A binder for this site on a DUF2922 family protein from Bacillales had a mixed surface to match. Nonpolar side chains lay beside acidic residues and backbone groups, so covering the former risked stripping water from the latter without supplying new partners. All structures and effects described here were computed by a structure prediction model, and real binding may differ.

Target sequence: MNLKKLELKFLNEENRTVTLTLDEPVEPADPALINSVMDTILLENCFTTSGGDLVAKKEARIVERNVFDVEI

Starting minibinder, 92 residues: GPPVRVVRVRASDDPETVRRRLAEARAADDVLVEVRLPGLAQPLRVPFPRRRAGAEPPRPPGHLYLKGPAFSDEELARRILRLTRARDALVR

In silico complex, binder last:
Amino acid sequence: MNLKKLELKFLNEENRTVTLTLDEPVEPADPALINSVMDTILLENCFTTSGGDLVAKKEARIVERNVFDVEI
Amino acid sequence: GPPVRVVRVRASDDPETVRRRLAEARAADDVLVEVRLPGLAQPLRVPFPRRRAGAEPPRPPGHLYLKGPAFSDEELARRILRLTRARDALVR
Repeated sequence: MNLKKLELKFLNEENRTVTLTLDEPVEPADPALINSVMDTILLENCFTTSGGDLVAKKEARIVERNVFDVEI
Repeated sequence: GPPVRVVRVRASDDPETVRRRLAEARAADDVLVEVRLPGLAQPLRVPFPRRRAGAEPPRPPGHLYLKGPAFSDEELARRILRLTRARDALVR
């Protein structure tokens, strides 16, 4: 069960958000390392989308999903 | 829908192994190729069929694609591995 995900968000050539999502990120987050990996993704330039290539970093965030079953 | 071939890539793979698997997966015209990295929620789709005359297939929104035509399979394999290794620093 994966409780947390790291979302790496970029902008494409059409200025639309593209999200790469990683499971089970290392915590606490290291902003410098995350920033460096996002730079590497842009530098390698091996991804594209319906709206063109990735051109900029937008944001990174850790998201958590909590599920509490309701008995029925 | 077309058959899907999955290429799984790990940071420990060597570049020639990845190149060969990409080349083999992309050999058929009727196959959608997905590259999967451990811990990445989205599959990476290789544009297909760049090897046939005519237009590239449409790229539906919401997917991330590898730029197969921009790079040889060898170069793409090296870039995927560098990205996989960089990504590994961020996950458990």

In the starting model, binder Leu64 and Leu83 touched target Phe47, while binder Lys67 and Arg82 formed salt bridges with target Asp53 and Glu44, respectively. Each variant carried substitutions in the binder and was compared with the baseline, the best design up to that point.

The first variant, combining the loop substitutions p.Pro61Asp and p.Phe71His, ranked about level with the start. Where proline had grazed target Ser50, Asp61 hydrogen-bonded to it and formed a salt bridge with target Arg16. His71, however, lost the phenylalanine's packing against target Asn45 and Cys46. Gains and losses may have cancelled, and neither substitution was kept.

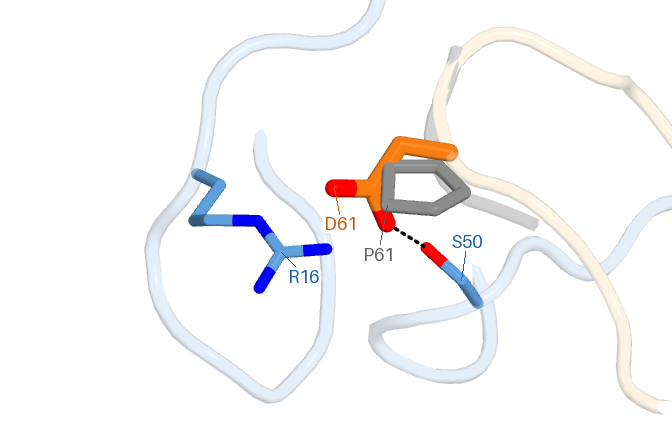
The p.Pro61Asp site with target Arg16 and Ser50, showing the old side chain in gray, the new one in orange and target residues in blue. Only one of the repeated predictions is pictured each time, with dashes for its possible hydrogen bonds; the discussion ignores those that don't recur across predictions.

In the second helix, p.Leu76Pro was predicted to weaken binding. Only a glancing contact with target Cys46 disappeared, so the likelier cause was proline itself, which lacks the amide hydrogen used in helical hydrogen bonding.

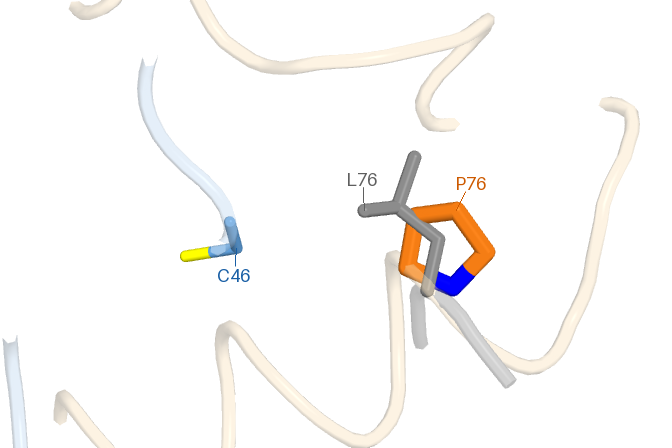
The p.Leu76Pro site with target Cys46.

A variant carrying p.Gly39Asp and p.Phe71Pro, both in loops, ranked worse. Unlike glycine, Asp39 made a backbone hydrogen bond with target Asp23, but it also brought like charges together. Pro71 gave up the packing on target Asn45 and Cys46. Either substitution could have been responsible.

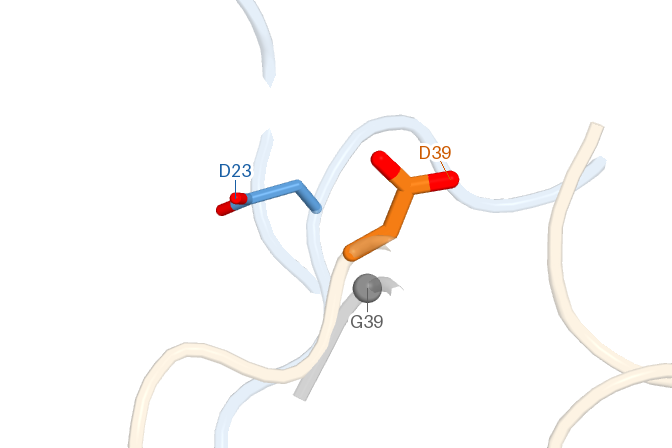
The p.Gly39Asp site with target Asp23.

With p.Leu64Tyr, predicted binding was essentially unchanged. The loop leucine had rested on target Val18, Leu20 and Phe47. Tyrosine traded Phe47 for target Thr19, including a hydrogen bond to its backbone, in an apparently even exchange.

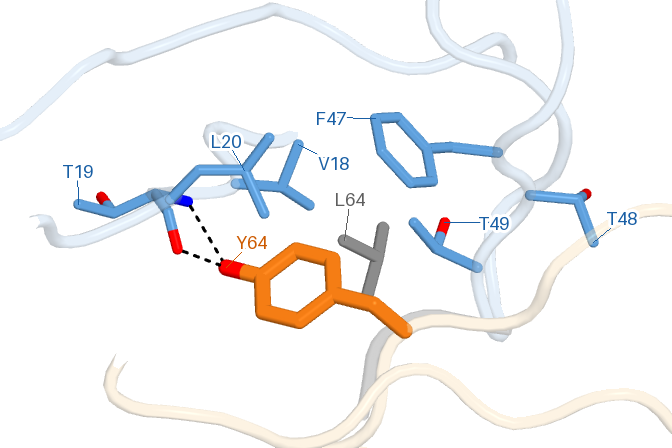
The p.Leu64Tyr site with target Val18, Thr19, Leu20 and Phe47.

The substitution p.Val91Ile left the ranking about where it was. Near the binder's C-terminus, isoleucine reached target Leu22, whereas valine had made no lasting contact. This added nonpolar contact was evidently too little to matter.

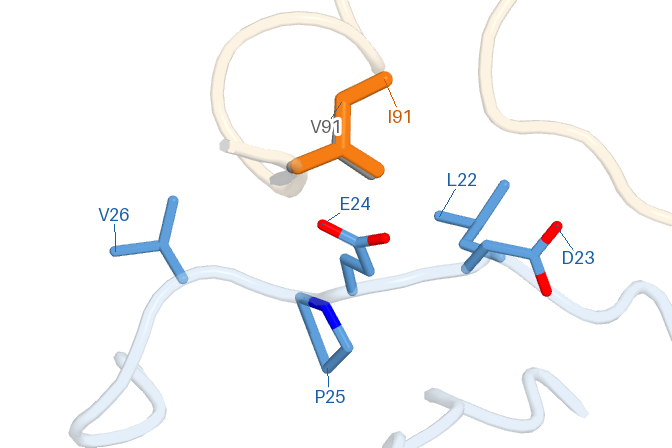
The p.Val91Ile site with the target segment from Leu22 to Val26.

The p.Ala86Phe variant was expected to be a weaker binder. Alanine, in the second helix, had only brushed target Thr40, while phenylalanine lay against Ser36, Val37 and Thr40 of the target helix. A bulky ring may have fitted poorly between the helices despite touching more surface. The starting design remained the baseline.

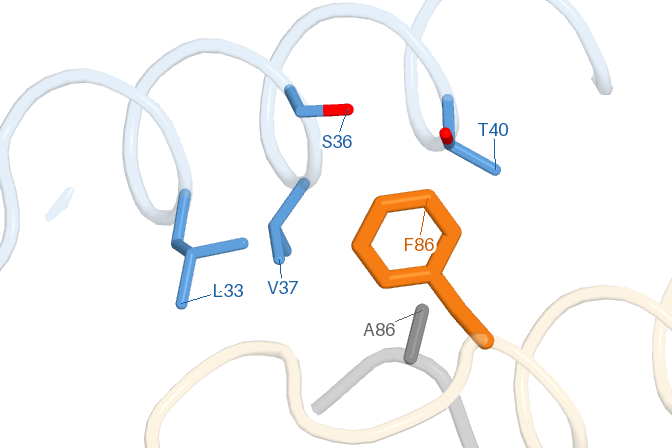
The p.Ala86Phe site with target Leu33, Ser36, Val37 and Thr40.

Together, p.Gln42Glu and p.Arg87Leu were predicted to strengthen binding greatly. Loop position 42 had no persistent target contact before or after. In the second helix, Leu87 settled against target Leu22, where arginine had engaged nothing. Binder Leu40 also gained packing on target Leu20, as did binder Arg79 on target Glu44. Replacing a charge with a hydrocarbon beside a nonpolar patch was a plausible explanation, although neither substitution was tested alone. Both entered the new baseline.

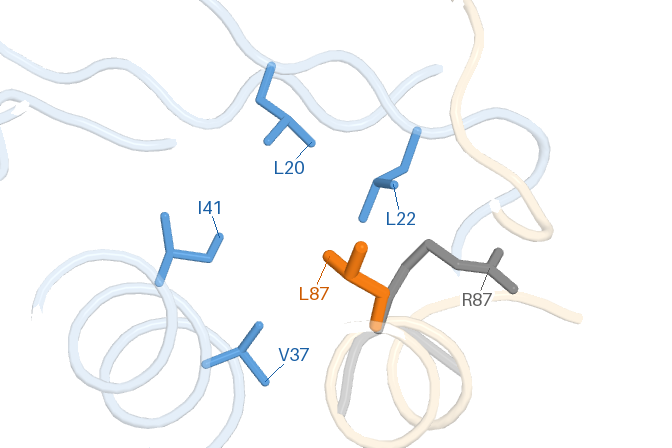
The p.Arg87Leu site with target Leu20, Leu22, Val37 and Ile41.

Against this baseline, p.Leu64Gly with p.Leu90Tyr ranked worse. Glycine removed the loop's packing on target Leu20, Phe47 and Leu54, and binder Leu66 and Phe71 lost contacts too. At the end of the second helix, Leu90 had nestled among target Leu6, Leu22, Leu33, Ile34 and Val37; tyrosine retained these and added target Pro25. A loosened loop, a crowded ring or both may have caused the decline.

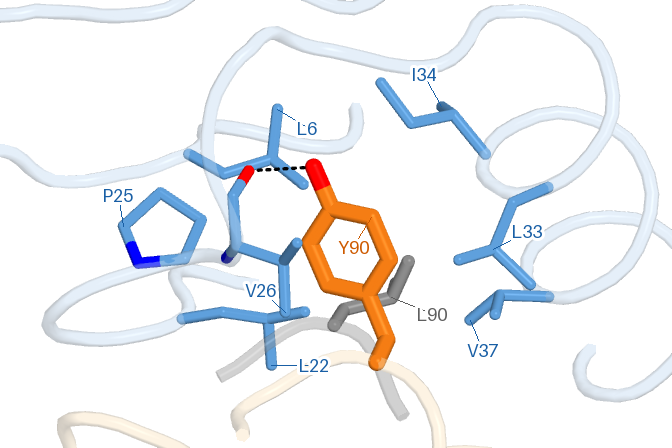
The p.Leu90Tyr site with target Leu6, Leu22, Pro25, Leu33, Ile34 and Val37.

The loop pair p.Gly39Ser and p.Ala41Pro made little difference to predicted binding. Backbone hydrogen bonds from binder Gly39 to target Asp23 and from binder Ala41 to target Thr21 were lost, and binder Leu40 shifted from target Leu20 and Leu22 to Asp23. New packing by binder Val46 on target Phe47 and binder Leu66 on target Cys46 may have compensated. The pair was not kept.

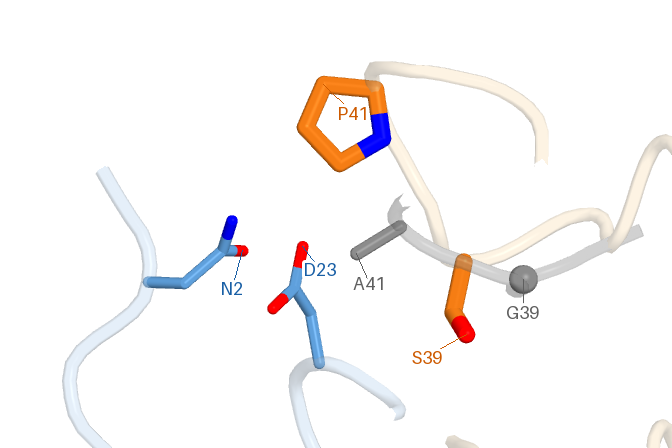
The p.Ala41Pro and p.Gly39Ser sites with target Asn2 and Asp23, the old binder superimposed on the new pose.

A weaker binder was expected from p.Leu90Phe. The ring touched the same nonpolar target residues as leucine, and the backbone hydrogen bond with target Val26 survived. Next door, however, binder Val91 lost target Leu22 and binder Arg92 lost its backbone bond with target Glu24; binder Arg79 also stopped packing against target Glu44. Accommodating the ring may have displaced the binder's tail.

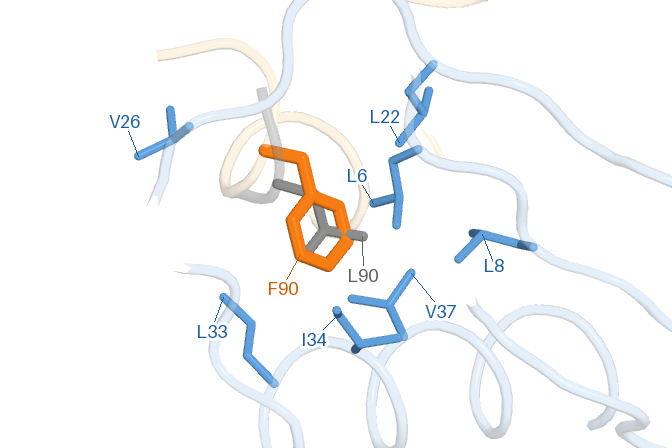
The p.Leu90Phe site with target Leu6, Leu8, Leu22, Val26, Leu33, Ile34 and Val37.

The p.Leu40Tyr variant ranked alongside the baseline without replacing it. Tyrosine preserved the loop's contacts with target Leu20 and Leu22 and added Thr21, suggesting that this strand surface had room for a ring but no particular need for one.

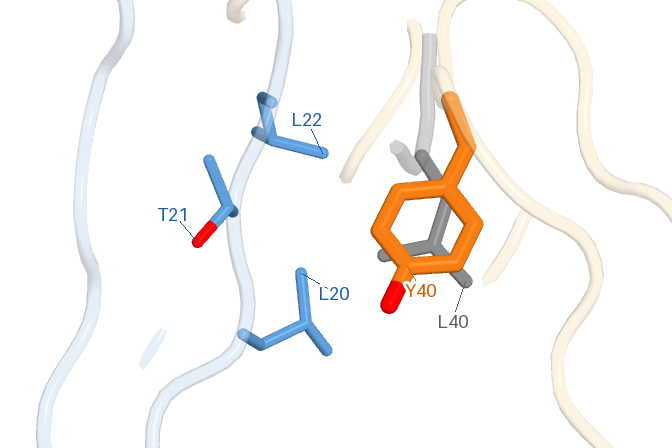
The p.Leu40Tyr site with target Leu20, Thr21 and Leu22.

Predicted binding held steady with p.Leu66Ala. Leucine had leaned on target Phe47, whereas alanine only skimmed it and Cys46, and binder Lys67 lost a hydrogen bond to the backbone of target Asn45. This loop leucine therefore seemed dispensable, though it stayed in the baseline.

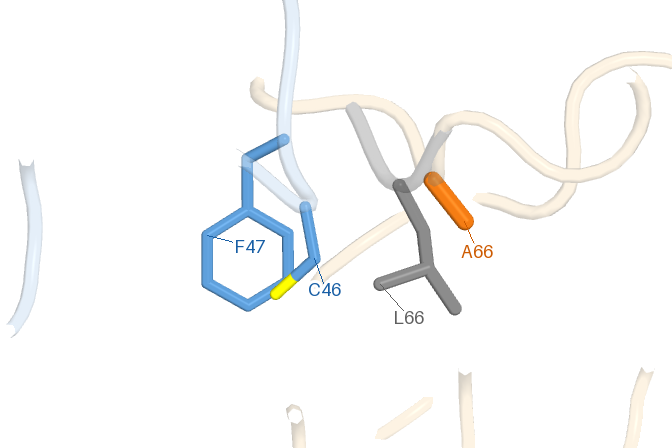
The p.Leu66Ala site with target Cys46 and Phe47.

Introducing p.Leu90Asp gave about the same ranking. Aspartate kept only target Leu33 and Val37 from the nonpolar cluster and lost the backbone bond with target Val26. Meanwhile, binder Glu42 gained packing on target Leu20 and hydrogen bonds with target Thr21. These may have offset the usual cost of placing a carboxylate beside hydrocarbon. Leucine was retained.

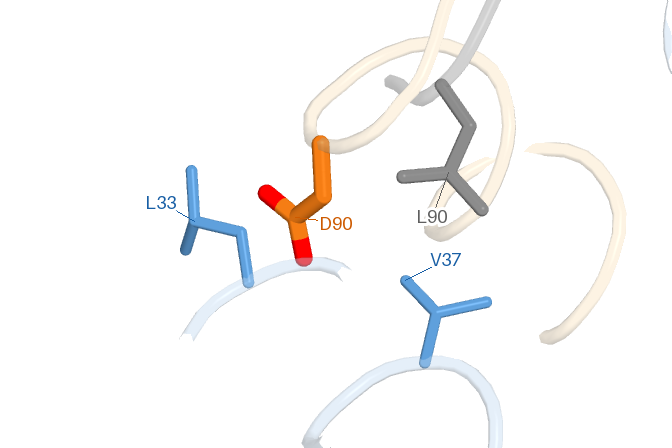
The p.Leu90Asp site with target Leu33 and Val37, the old binder superimposed on the new pose.

The p.Pro38Glu variant was expected to be a stronger binder and became the baseline. Neither residue at this loop position made sustained contact with the target. Nearby, binder Glu42 gained packing on target Leu20 and hydrogen bonds to the side chain and backbone of target Thr21, while binder Gly39 lost its bond with target Asp23 and binder Phe71 its packing on target Asn45. Removing proline may have let the loop settle differently. Yet the same Glu42 contacts had accompanied p.Leu90Asp without a net gain, so they were at most a partial explanation.

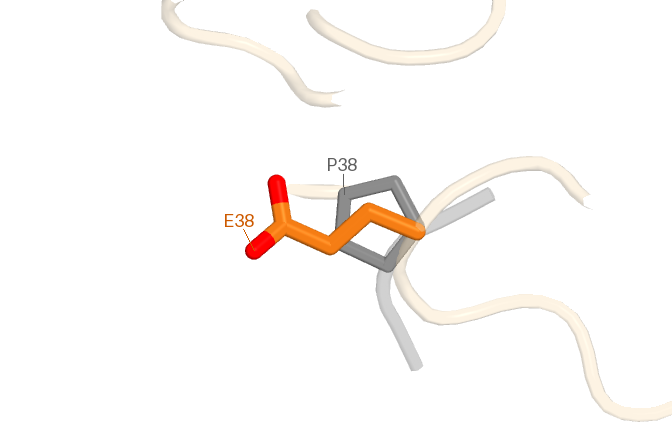
The p.Pro38Glu site, with no target residue near enough to draw.

No appreciable change in predicted binding followed p.Phe48Tyr. Neither ring at this loop position engaged the target, so the added hydroxyl presumably had nothing to offer the interface.

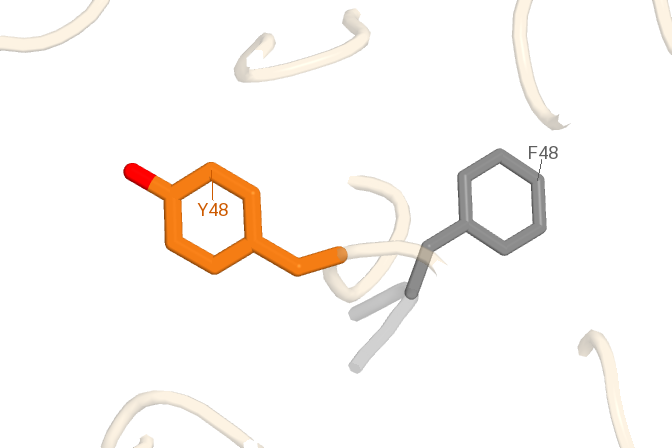
The p.Phe48Tyr site, with no target residue near enough to draw.

Combining p.Arg8Thr and p.Ile80Val produced a variant that ranked much like the baseline. Position 8, in the first strand, had no stable target contact with either residue. In the second helix, valine lost isoleucine's faint touch on target Cys46, and elsewhere binder Leu64 slipped off target Phe47, apparently at little cost.

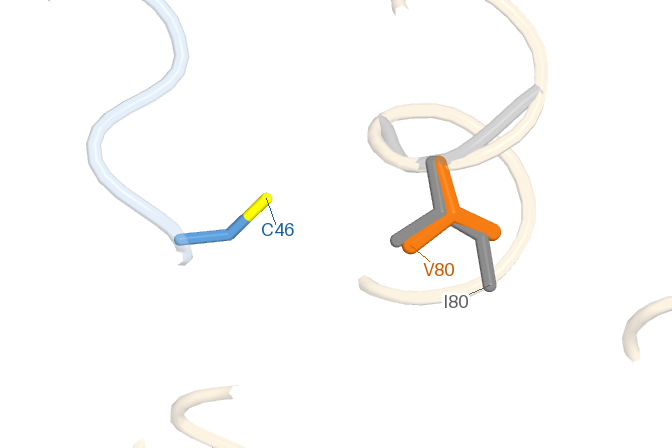
The p.Ile80Val site with target Cys46.

The best design overall thus carried p.Pro38Glu, p.Gln42Glu and p.Arg87Leu. It ranked far better than the start, and its interface was predicted with confidence.

Final sequence: GPPVRVVRVRASDDPETVRRRLAEARAADDVLVEVRLEGLAEPLRVPFPRRRAGAEPPRPPGHLYLKGPAFSDEELARRILRLTRALDALVR

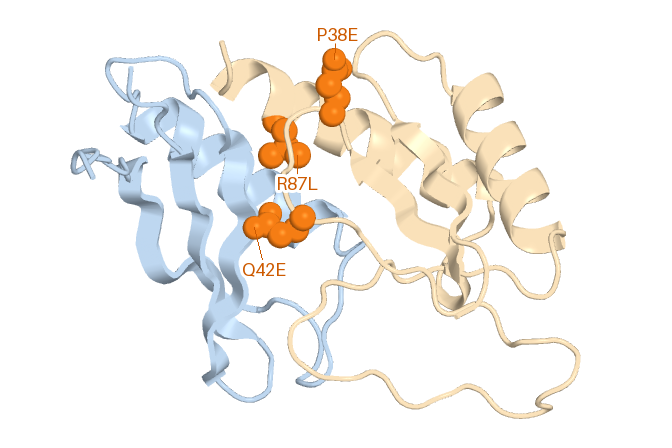
The final complex, with the target in pale blue, the binder in pale orange and the side chains from p.Pro38Glu, p.Gln42Glu and p.Arg87Leu as orange spheres.

For this target, the predictions favored aliphatic side chains along the binder's second helix: Leu83 against target Ile41 and Phe47, Leu87 against target Leu22, and Leu90 in the cluster around target Leu33 and Val37, although aspartate was tolerated at 90. Binder Leu40 and Leu64 covered target Leu20, and each position also accepted tyrosine. Around this core, the positive charges of binder Lys67, Arg79 and Arg82, never varied, met target Asp53 and Glu44, while binder Ala41 and Glu42 hydrogen-bonded with target Thr21. Glutamate was preferred to proline at binder position 38. The predictions disfavored proline at helical position 76 and phenylalanine at 86 or 90. Binder Asp39 with Pro71, and Gly64 with Tyr90, were also disfavored, though tested only as pairs.